# Reshaping a nanobody interface on a TlpA family reductase

The target is a TlpA family protein disulfide reductase from *Trueperella* sp., and the binder is a nanobody.

Target sequence: GDAPPPEVGQPAPEFSVLDIDGNPVVLDRLDGPTWLIFNATWCSACRAETPDIQAVQDARGDEFNLVSVWVNEPRDVVQGYVDRMGLDYVHVVDSTAEIASTYRTMGVPSHYFIDSDGVLQEIYVGGLSQAQMNEKLDALN

Starting nanobody: QVQLQESGGGLVQAGGSLRLSCAASGSLPSNYAAGWYRQAPGKQREFVAISFGDVRYSAGSVKGRFTISRDNAKNTVYLQMNSLEPEDTAVYYCNVSTEPAFYWGQGTQVTVSA

Predicted starting complex, target first:
Amino acid sequence: GDAPPPEVGQPAPEFSVLDIDGNPVVLDRLDGPTWLIFNATWCSACRAETPDIQAVQDARGDEFNLVSVWVNEPRDVVQGYVDRMGLDYVHVVDSTAEIASTYRTMGVPSHYFIDSDGVLQEIYVGGLSQAQMNEKLDALN
Amino acid sequence: QVQLQESGGGLVQAGGSLRLSCAASGSLPSNYAAGWYRQAPGKQREFVAISFGDVRYSAGSVKGRFTISRDNAKNTVYLQMNSLEPEDTAVYYCNVSTEPAFYWGQGTQVTVSA
């Protein structure tokens, strides 16, 4: 079905999928704030920010849910990258861009910051520095 | 603004070959992914092949039979389809994904008769 387009101040569009390891990810059942990222293994800006994303997850991961959505790529390509980079947060393979379409995501990387009530607080298109990541996560309270 | 136009589809007998082309109008950045996807009636769209940088990867169901390639001088992406089977019948879509935008073609029909 056609969820409404994402809008700051409104509930984030819902999805219910399996992550790359086969575990369920149901957005409206995540407790606490959510940092949702759309990216791709070929994307230079995505690759540049990935070590910082992992560092923030290592430092603050108990404060939020981190979900990375890999757009228009097959599982095997994503799995290879995740393994090589040691990325140990939640990864969803959106190989035909169904989740990206629901979010009206037109490019990568794209960041969605969702508060603990499931309300979108910020949409940011483009790469973030670690300082910006922390600033945006702090604002979710 | 980038627009994608697929061509090369059609009717072919099982065992035959087709080459699909996807011509991009407009300027593409040097860093992008090009892919082919397909959708048979009543089924979900599925991944067929992807190319970015030196990576070329085809889905298991078509591995060894379908090969993606690019001609940067012509701004065109190809799918060489060999040893076609009736189950390859579908509308084939080209995708070009860039950092600021994702682009899809309108699709080209491939029909493989027994």

Structures and outcomes alike are computed, not measured: the effect of each sequence change is inferred from how favorably a structure prediction model rates the interface.

## CDR1 and CDR3 around W42

The first candidate pairs two binder swaps, N31G in CDR1 and S97N in CDR3. Predicted affinity falls sharply, and the starting design remains the parent. There, the N31 side chain hydrogen-bonds to the backbone of target W42 and to target S44, while S97 packs against W42 and hydrogen-bonds to target N72. The candidate has no reliable pose, so its new contacts can't be read. Glycine has no side chain to replace N31's hydrogen bonds, which may contribute, but the pair doesn't show which swap matters more.

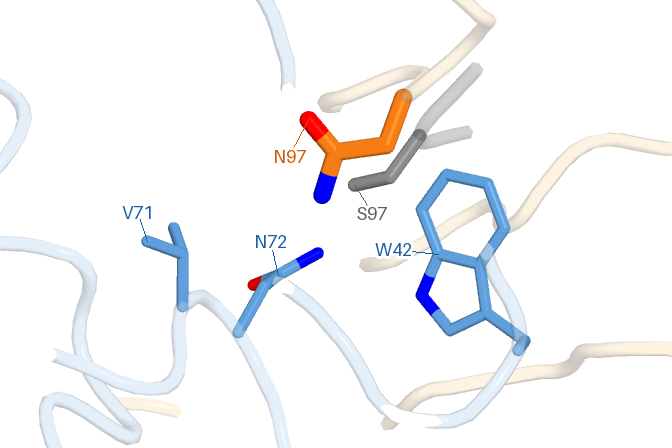
Close-up of S97N, with the old side chain in gray, the new one in orange and target residues W42, V71 and N72 in blue. Each close-up shows one of several predicted models, with close polar atoms joined by dashes; the text counts only contacts that most of the models share.

Next come three swaps together: A33S in CDR1, Y57H in CDR2 and P100R in CDR3. Predicted affinity rises sharply, and this candidate becomes the parent. A33 only packs on target W42; S33 keeps that packing and adds a hydrogen bond to the same residue. H57 gives up Y57's contact with target P74 but still packs on D76 and V77 and hydrogen-bonds to D76. Position 100 stays at the margin, near target M106 and G107. The small polar serine plausibly helps at W42, though the gain belongs to the set.

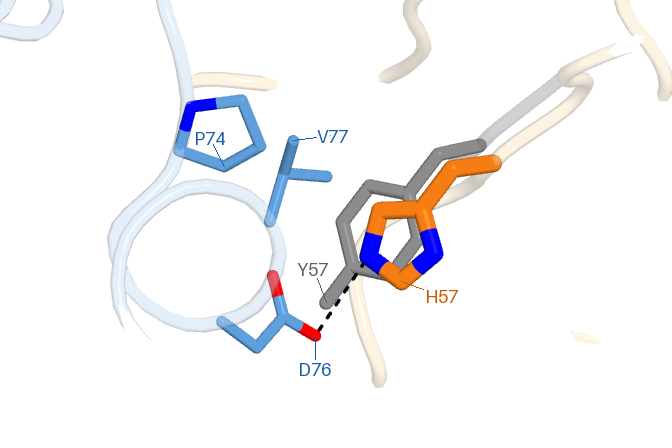
Close-up of Y57H beside target residues P74, D76 and V77.

The following candidate carries a single CDR1 swap, Y32N. Predicted affinity rises again, and N32 joins the parent. Neither side chain does much directly, since tyrosine and asparagine both only graze target W42. The changes appear next door: binder N31 now packs on W42 and adds a side-chain hydrogen bond to the backbone of S44, while binder E99 loses its packing on W42. The smaller side chain may let N31 engage more fully, an inference from these shifted contacts.

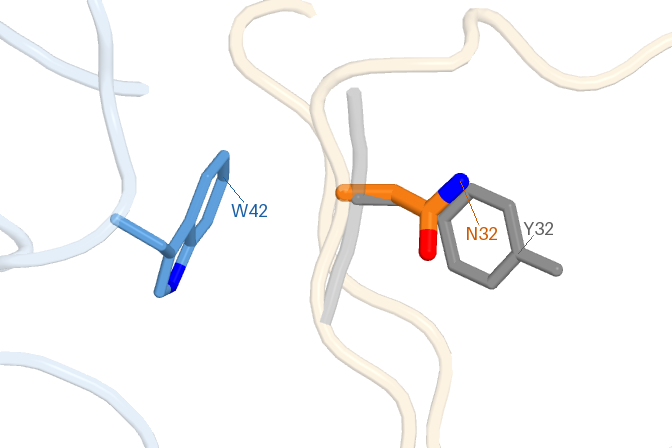
Close-up of Y32N, with target residue W42 drawn.

## CDR3 against V71, N72 and the loop to V108

S97M puts a longer, nonpolar side chain in CDR3. It costs a great deal of predicted affinity, so S97 stays. M97 packs on target W42, V71 and N72, but it cannot replace serine's side-chain hydrogen bond to N72. Binder Y37 and N95 pick up hydrogen bonds to N72 instead. Elsewhere, N31 loses its bond to the backbone of target S44, and E99 loses its bond to the backbone of target A45. More packing evidently doesn't make up for the polar contacts lost, at least in this model.

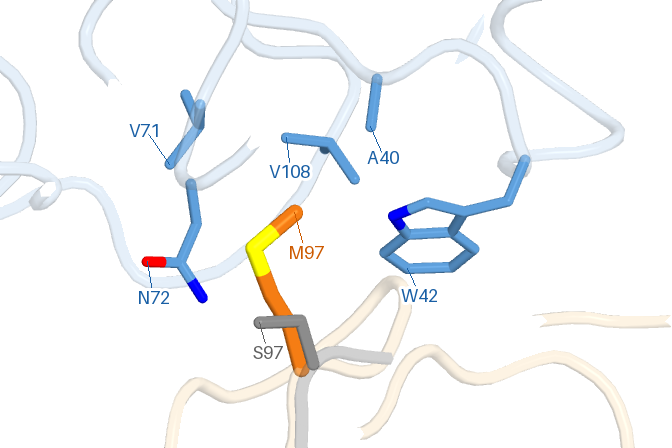
Close-up of S97M among target residues A40, W42, V71, N72 and V108.

Another candidate combines N31Q in CDR1, F52L in CDR2 and S97P in CDR3. Its predicted affinity drops steeply, and the parent is unchanged. In that parent, N31 makes several hydrogen bonds around target W42 and S44, F52 packs on W42 and V77, and S97 bridges W42 and N72. All three positions lose a dependable placement. Proline's side chain cannot form serine's hydrogen bond, a likely handicap, but the combination leaves each swap's share unknown.

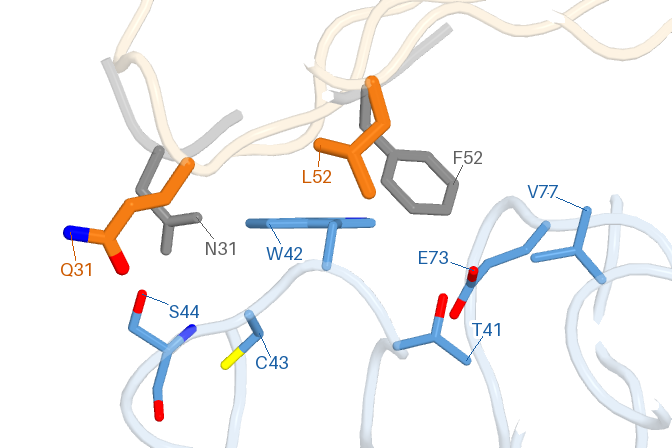
F52L and N31Q laid onto the parent's pose, near target residues T41, W42, C43, S44, E73 and V77.

F102W, in CDR3, exchanges one aromatic side chain for a larger one. Predicted affinity falls, and F102 is kept. Phenylalanine packs on target V71, T105, G107 and V108; tryptophan holds all four and adds M106. The contact list therefore doesn't explain the loss. Tryptophan's extra bulk may fit less comfortably here, but that is only a guess.

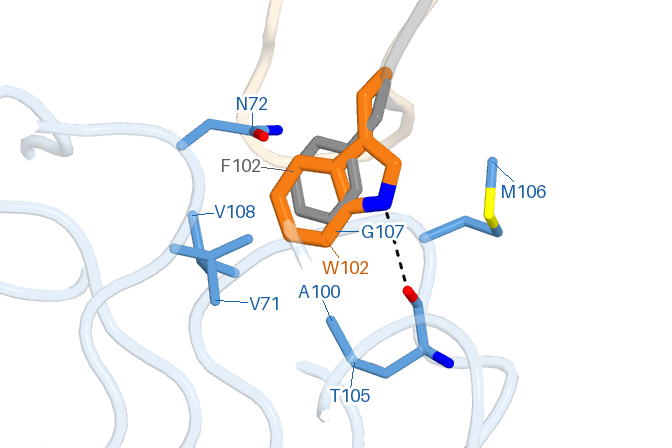
Close-up of F102W with target residues V71, N72, A100, T105, M106, G107 and V108.

## CDR2 along E73 and P74

Here I50T in CDR2 is joined by S97T and A101V in CDR3. Predicted affinity plunges, leaving the parent in place. I50 normally packs on target E73 and P74, S97 touches W42 and N72, and A101 shares a backbone-to-backbone hydrogen bond with target M106. No trustworthy pose shows what becomes of these contacts. Threonine is smaller and more polar than isoleucine, so weaker packing at position 50 is plausible, but the three swaps can't be separated.

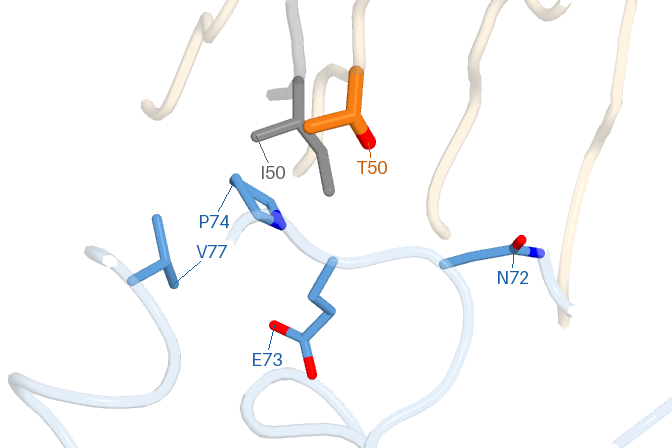
Close-up of I50T near target residues N72, E73, P74 and V77.

I50R then tests a long, positively charged side chain at the same position, on its own. Predicted affinity collapses, and I50 remains. Arginine leaves E73 and P74, packing instead on target N72 and hydrogen-bonding to its backbone. Despite the opposite charge of E73, no salt bridge forms. In CDR1, N31 loses its packing on W42 and its bond to the backbone of S44, and S33 loses its hydrogen bond to W42. Replacing a nonpolar side chain with a charged one probably sacrifices packing that this patch needs.

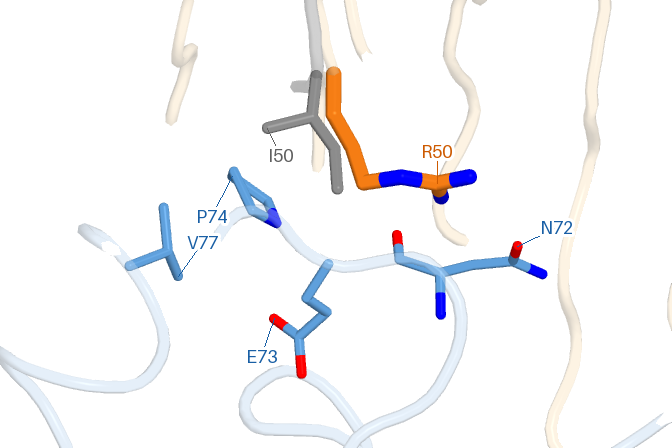
Close-up of I50R with target residues N72, E73, P74 and V77.

## F102 and its partners in CDR1 and CDR2

N32L, F52L and F102W are made together, spanning all three CDRs. The result is a severe drop in predicted affinity, and none is carried forward. In the parent, N32 barely meets target W42, F52 packs on W42 and V77, and F102 covers V71, T105, G107 and V108. The new arrangement is too uncertain to interpret. F102W already lowers predicted affinity alone, though less severely, so it may contribute without accounting for everything. Leucine also takes away the aromatic ring at position 52.

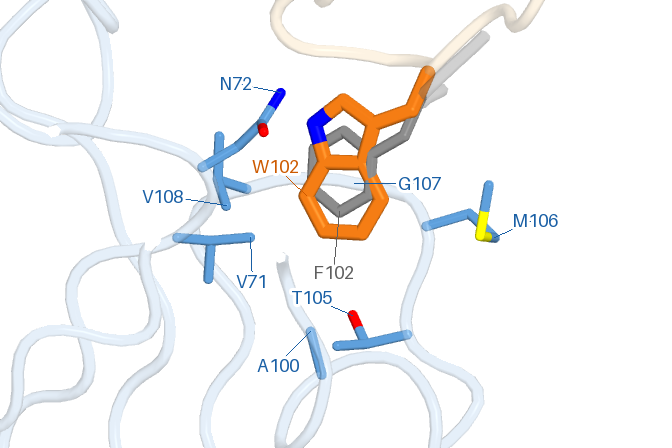
Close-up of F102W, with target residues V71, N72, A100, T105, M106, G107 and V108 drawn.

S33D in CDR1 is paired with F102L in CDR3. Predicted affinity again falls far below the parent, which stands. S33 both packs on and hydrogen-bonds to target W42, and F102 supplies the broad packing near V71 and V108. Neither replacement has a confident placement. Aspartate brings a negative charge to W42 and leucine lacks phenylalanine's ring; either could hurt, and the pairing hides which does.

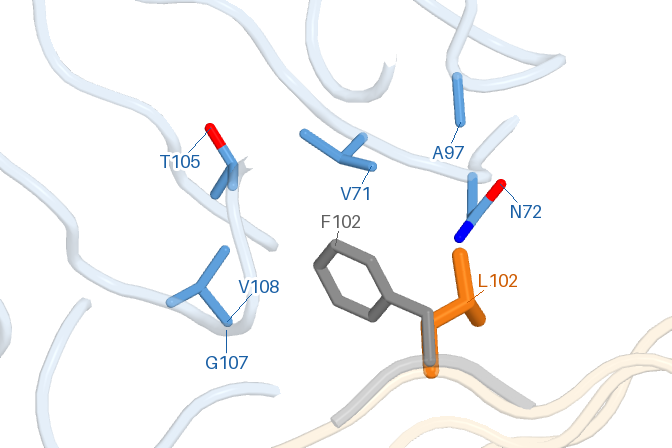
F102L laid onto the parent's pose, near target residues V71, N72, A97, T105, G107 and V108.

## G53, R100 and the CDR3 face

The next candidate joins G53D in CDR2 to R100L in CDR3. Predicted affinity rises, and both swaps enter the parent. G53 has no lasting contact with the target, whereas D53 forms a salt bridge with target R47. L100, like R100 before it, only skims M106 and G107. The pairing of opposite charges at D53 and R47 is the likelier source of the gain, although R100L is not tested separately.

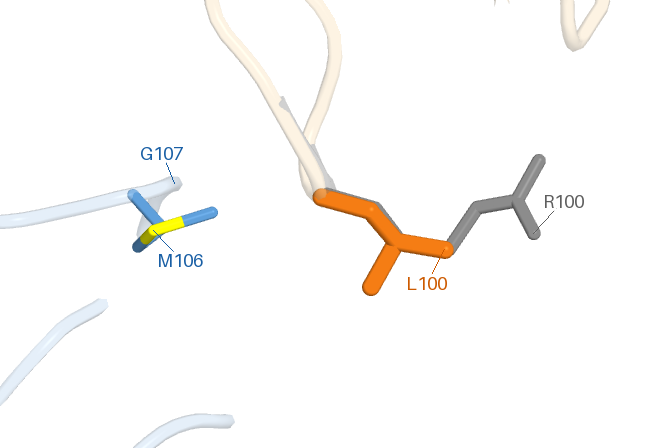
Close-up of R100L beside target residues M106 and G107.

S97M returns, now accompanied by F102I, also in CDR3. Predicted affinity falls heavily, so S97 and F102 stay. M97 packs on target W42, V71, N72 and V108, but serine's hydrogen bond to N72 is gone. F102 packs on V71, T105, M106, G107 and V108; I102 merely brushes V71, N72 and target A97. N95 gains a hydrogen bond to N72, while framework R45 loses its packing on target T96. S97M is already very costly alone in an earlier parent, and isoleucine's poor coverage may add to the damage.

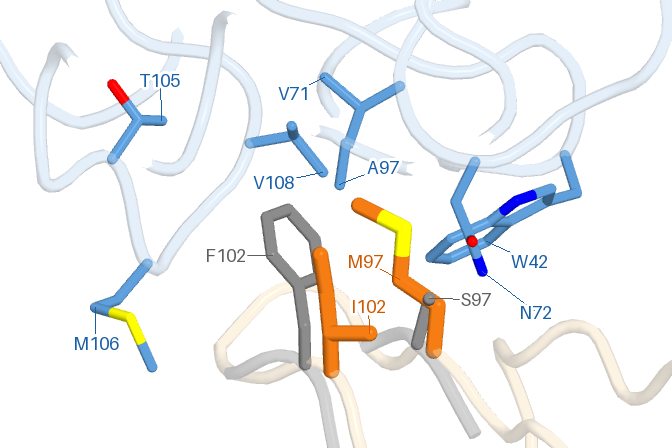
Close-up of F102I and S97M with target residues W42, V71, N72, A97, T105, M106 and V108.

N95Y and F102S change two more CDR3 side chains at once. Predicted affinity sinks dramatically, and the parent holds. N95 has only a marginal contact with target N72, while F102 packs widely from V71 to V108. The candidate gives no dependable view of either replacement. Serine is too small and polar to reproduce phenylalanine's packing, which is a reasonable suspect; the effect of tyrosine at 95 remains unresolved.

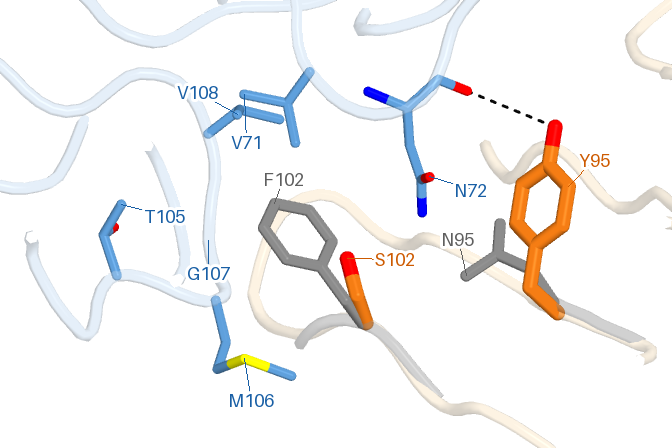
Close-up of F102S and N95Y near target residues V71, N72, T105, M106, G107 and V108.

## CDR1 and CDR2 from W42 to P74

S33W in CDR1 and D53W in CDR2 introduce two large aromatic side chains. Predicted affinity drops drastically, and neither is accepted. S33 contributes packing and a hydrogen bond at target W42, while D53 holds its salt bridge with target R47. With no settled pose, the new contacts are unknown. Tryptophan carries no charge with which to keep the salt bridge, but the loss can't be divided between the two positions.

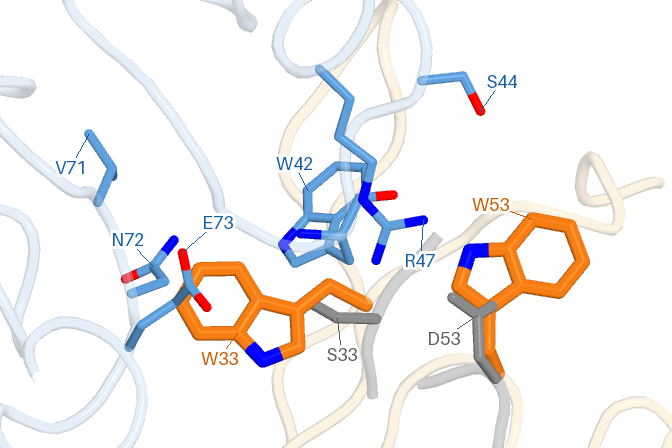
S33W and D53W laid onto the parent's pose, near target residues W42, S44, R47, V71, N72 and E73.

N31Q, seen earlier in a combination, now stands alone in CDR1. Predicted affinity falls, though less steeply than in that combination, and N31 is retained. Asparagine packs on target W42 and hydrogen-bonds to S44 and to the backbones of both W42 and S44. Glutamine keeps only packing on S44. The two share the same chemical group, so the extra length is the probable reason those contacts are missed.

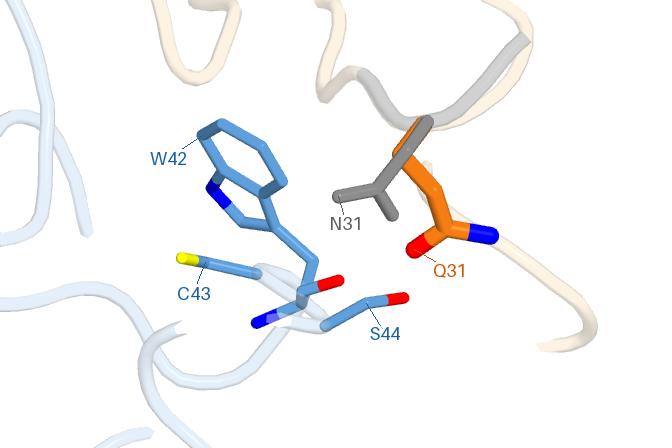
Close-up of N31Q with target residues W42, C43 and S44.

I50V in CDR2 is combined with N95S in CDR3. Predicted affinity falls, and the parent is kept. V50 still packs on target P74 but loses E73. S95 gains a hydrogen bond to target N72; Y37 also bonds to and packs on N72, and binder W104 packs there too. Meanwhile, S33 loses its hydrogen bond to W42. Valine's smaller size may weaken the CDR2 packing, and the added contacts at N72 don't compensate for whatever is lost.

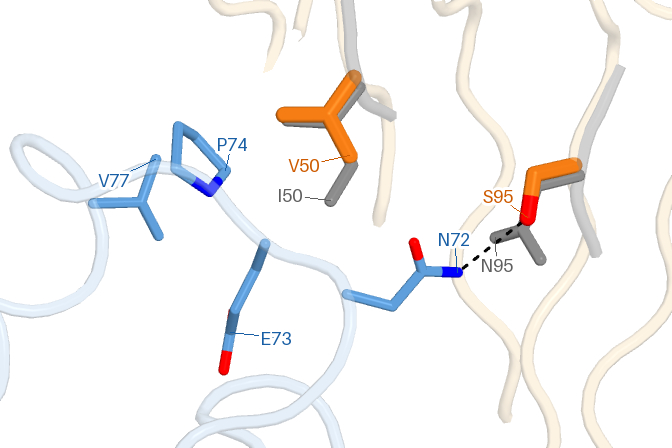
Close-up of I50V and N95S with target residues N72, E73, P74 and V77.

## The finished complex

The best design overall is the parent that carries G53D and R100L. Relative to the start it has Y32N, A33S, G53D, Y57H and P100L, and its predicted affinity is far higher, with a confidently modelled interface.

Final nanobody: QVQLQESGGGLVQAGGSLRLSCAASGSLPSNNSAGWYRQAPGKQREFVAISFDDVRHSAGSVKGRFTISRDNAKNTVYLQMNSLEPEDTAVYYCNVSTELAFYWGQGTQVTVSA

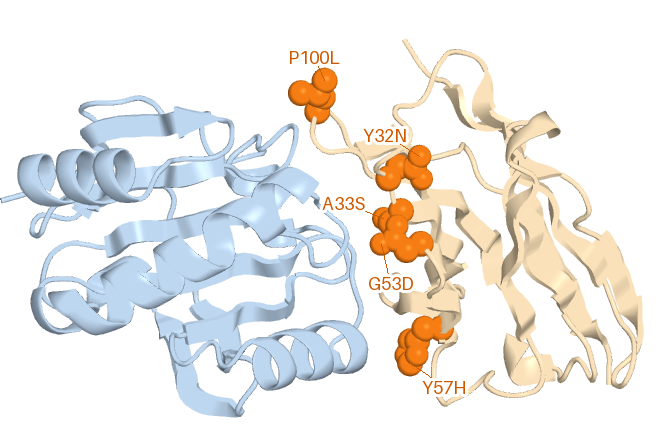
The whole final complex, with the target in pale blue, the binder in pale orange and side chains that differ from the start shown as orange spheres.

## What this target wants from a binder

The predictions favor a compact, polar grip around target W42 and S44. N31 is the best residue tried at its position: glutamine alone lowers predicted affinity, and glycine appears only in a losing pair. Small, polar S33 arrives in a winning set, while aspartate and tryptophan there occur only in losing combinations. N32 outperforms tyrosine directly, perhaps by helping N31.

At position 97, serine's combination of small size and a hydrogen bond to N72 is favored. Methionine fails alone; asparagine, proline and threonine fail only alongside other swaps, so their individual costs are unknown.

Nonpolar packing matters beside these polar contacts. I50 suits E73 and P74: arginine is clearly unfavorable, with threonine and valine less certain because they were tested in combinations. F102 suits the surface from V71 to V108. Tryptophan is worse alone, and leucine, isoleucine and serine all appear in losing combinations. F52 also looks worth keeping, though leucine there was never isolated.

At the edge, a negative charge at position 53 is a promising match for R47, and H57 is compatible with D76 and V77. Position 100 looks tolerant, since both arginine and leucine appear in improved candidates while scarcely touching the target. Overall, the predictions advise against trading N31 or S97 for longer side chains, putting charge at position 50, or assuming that more contacts mean stronger binding.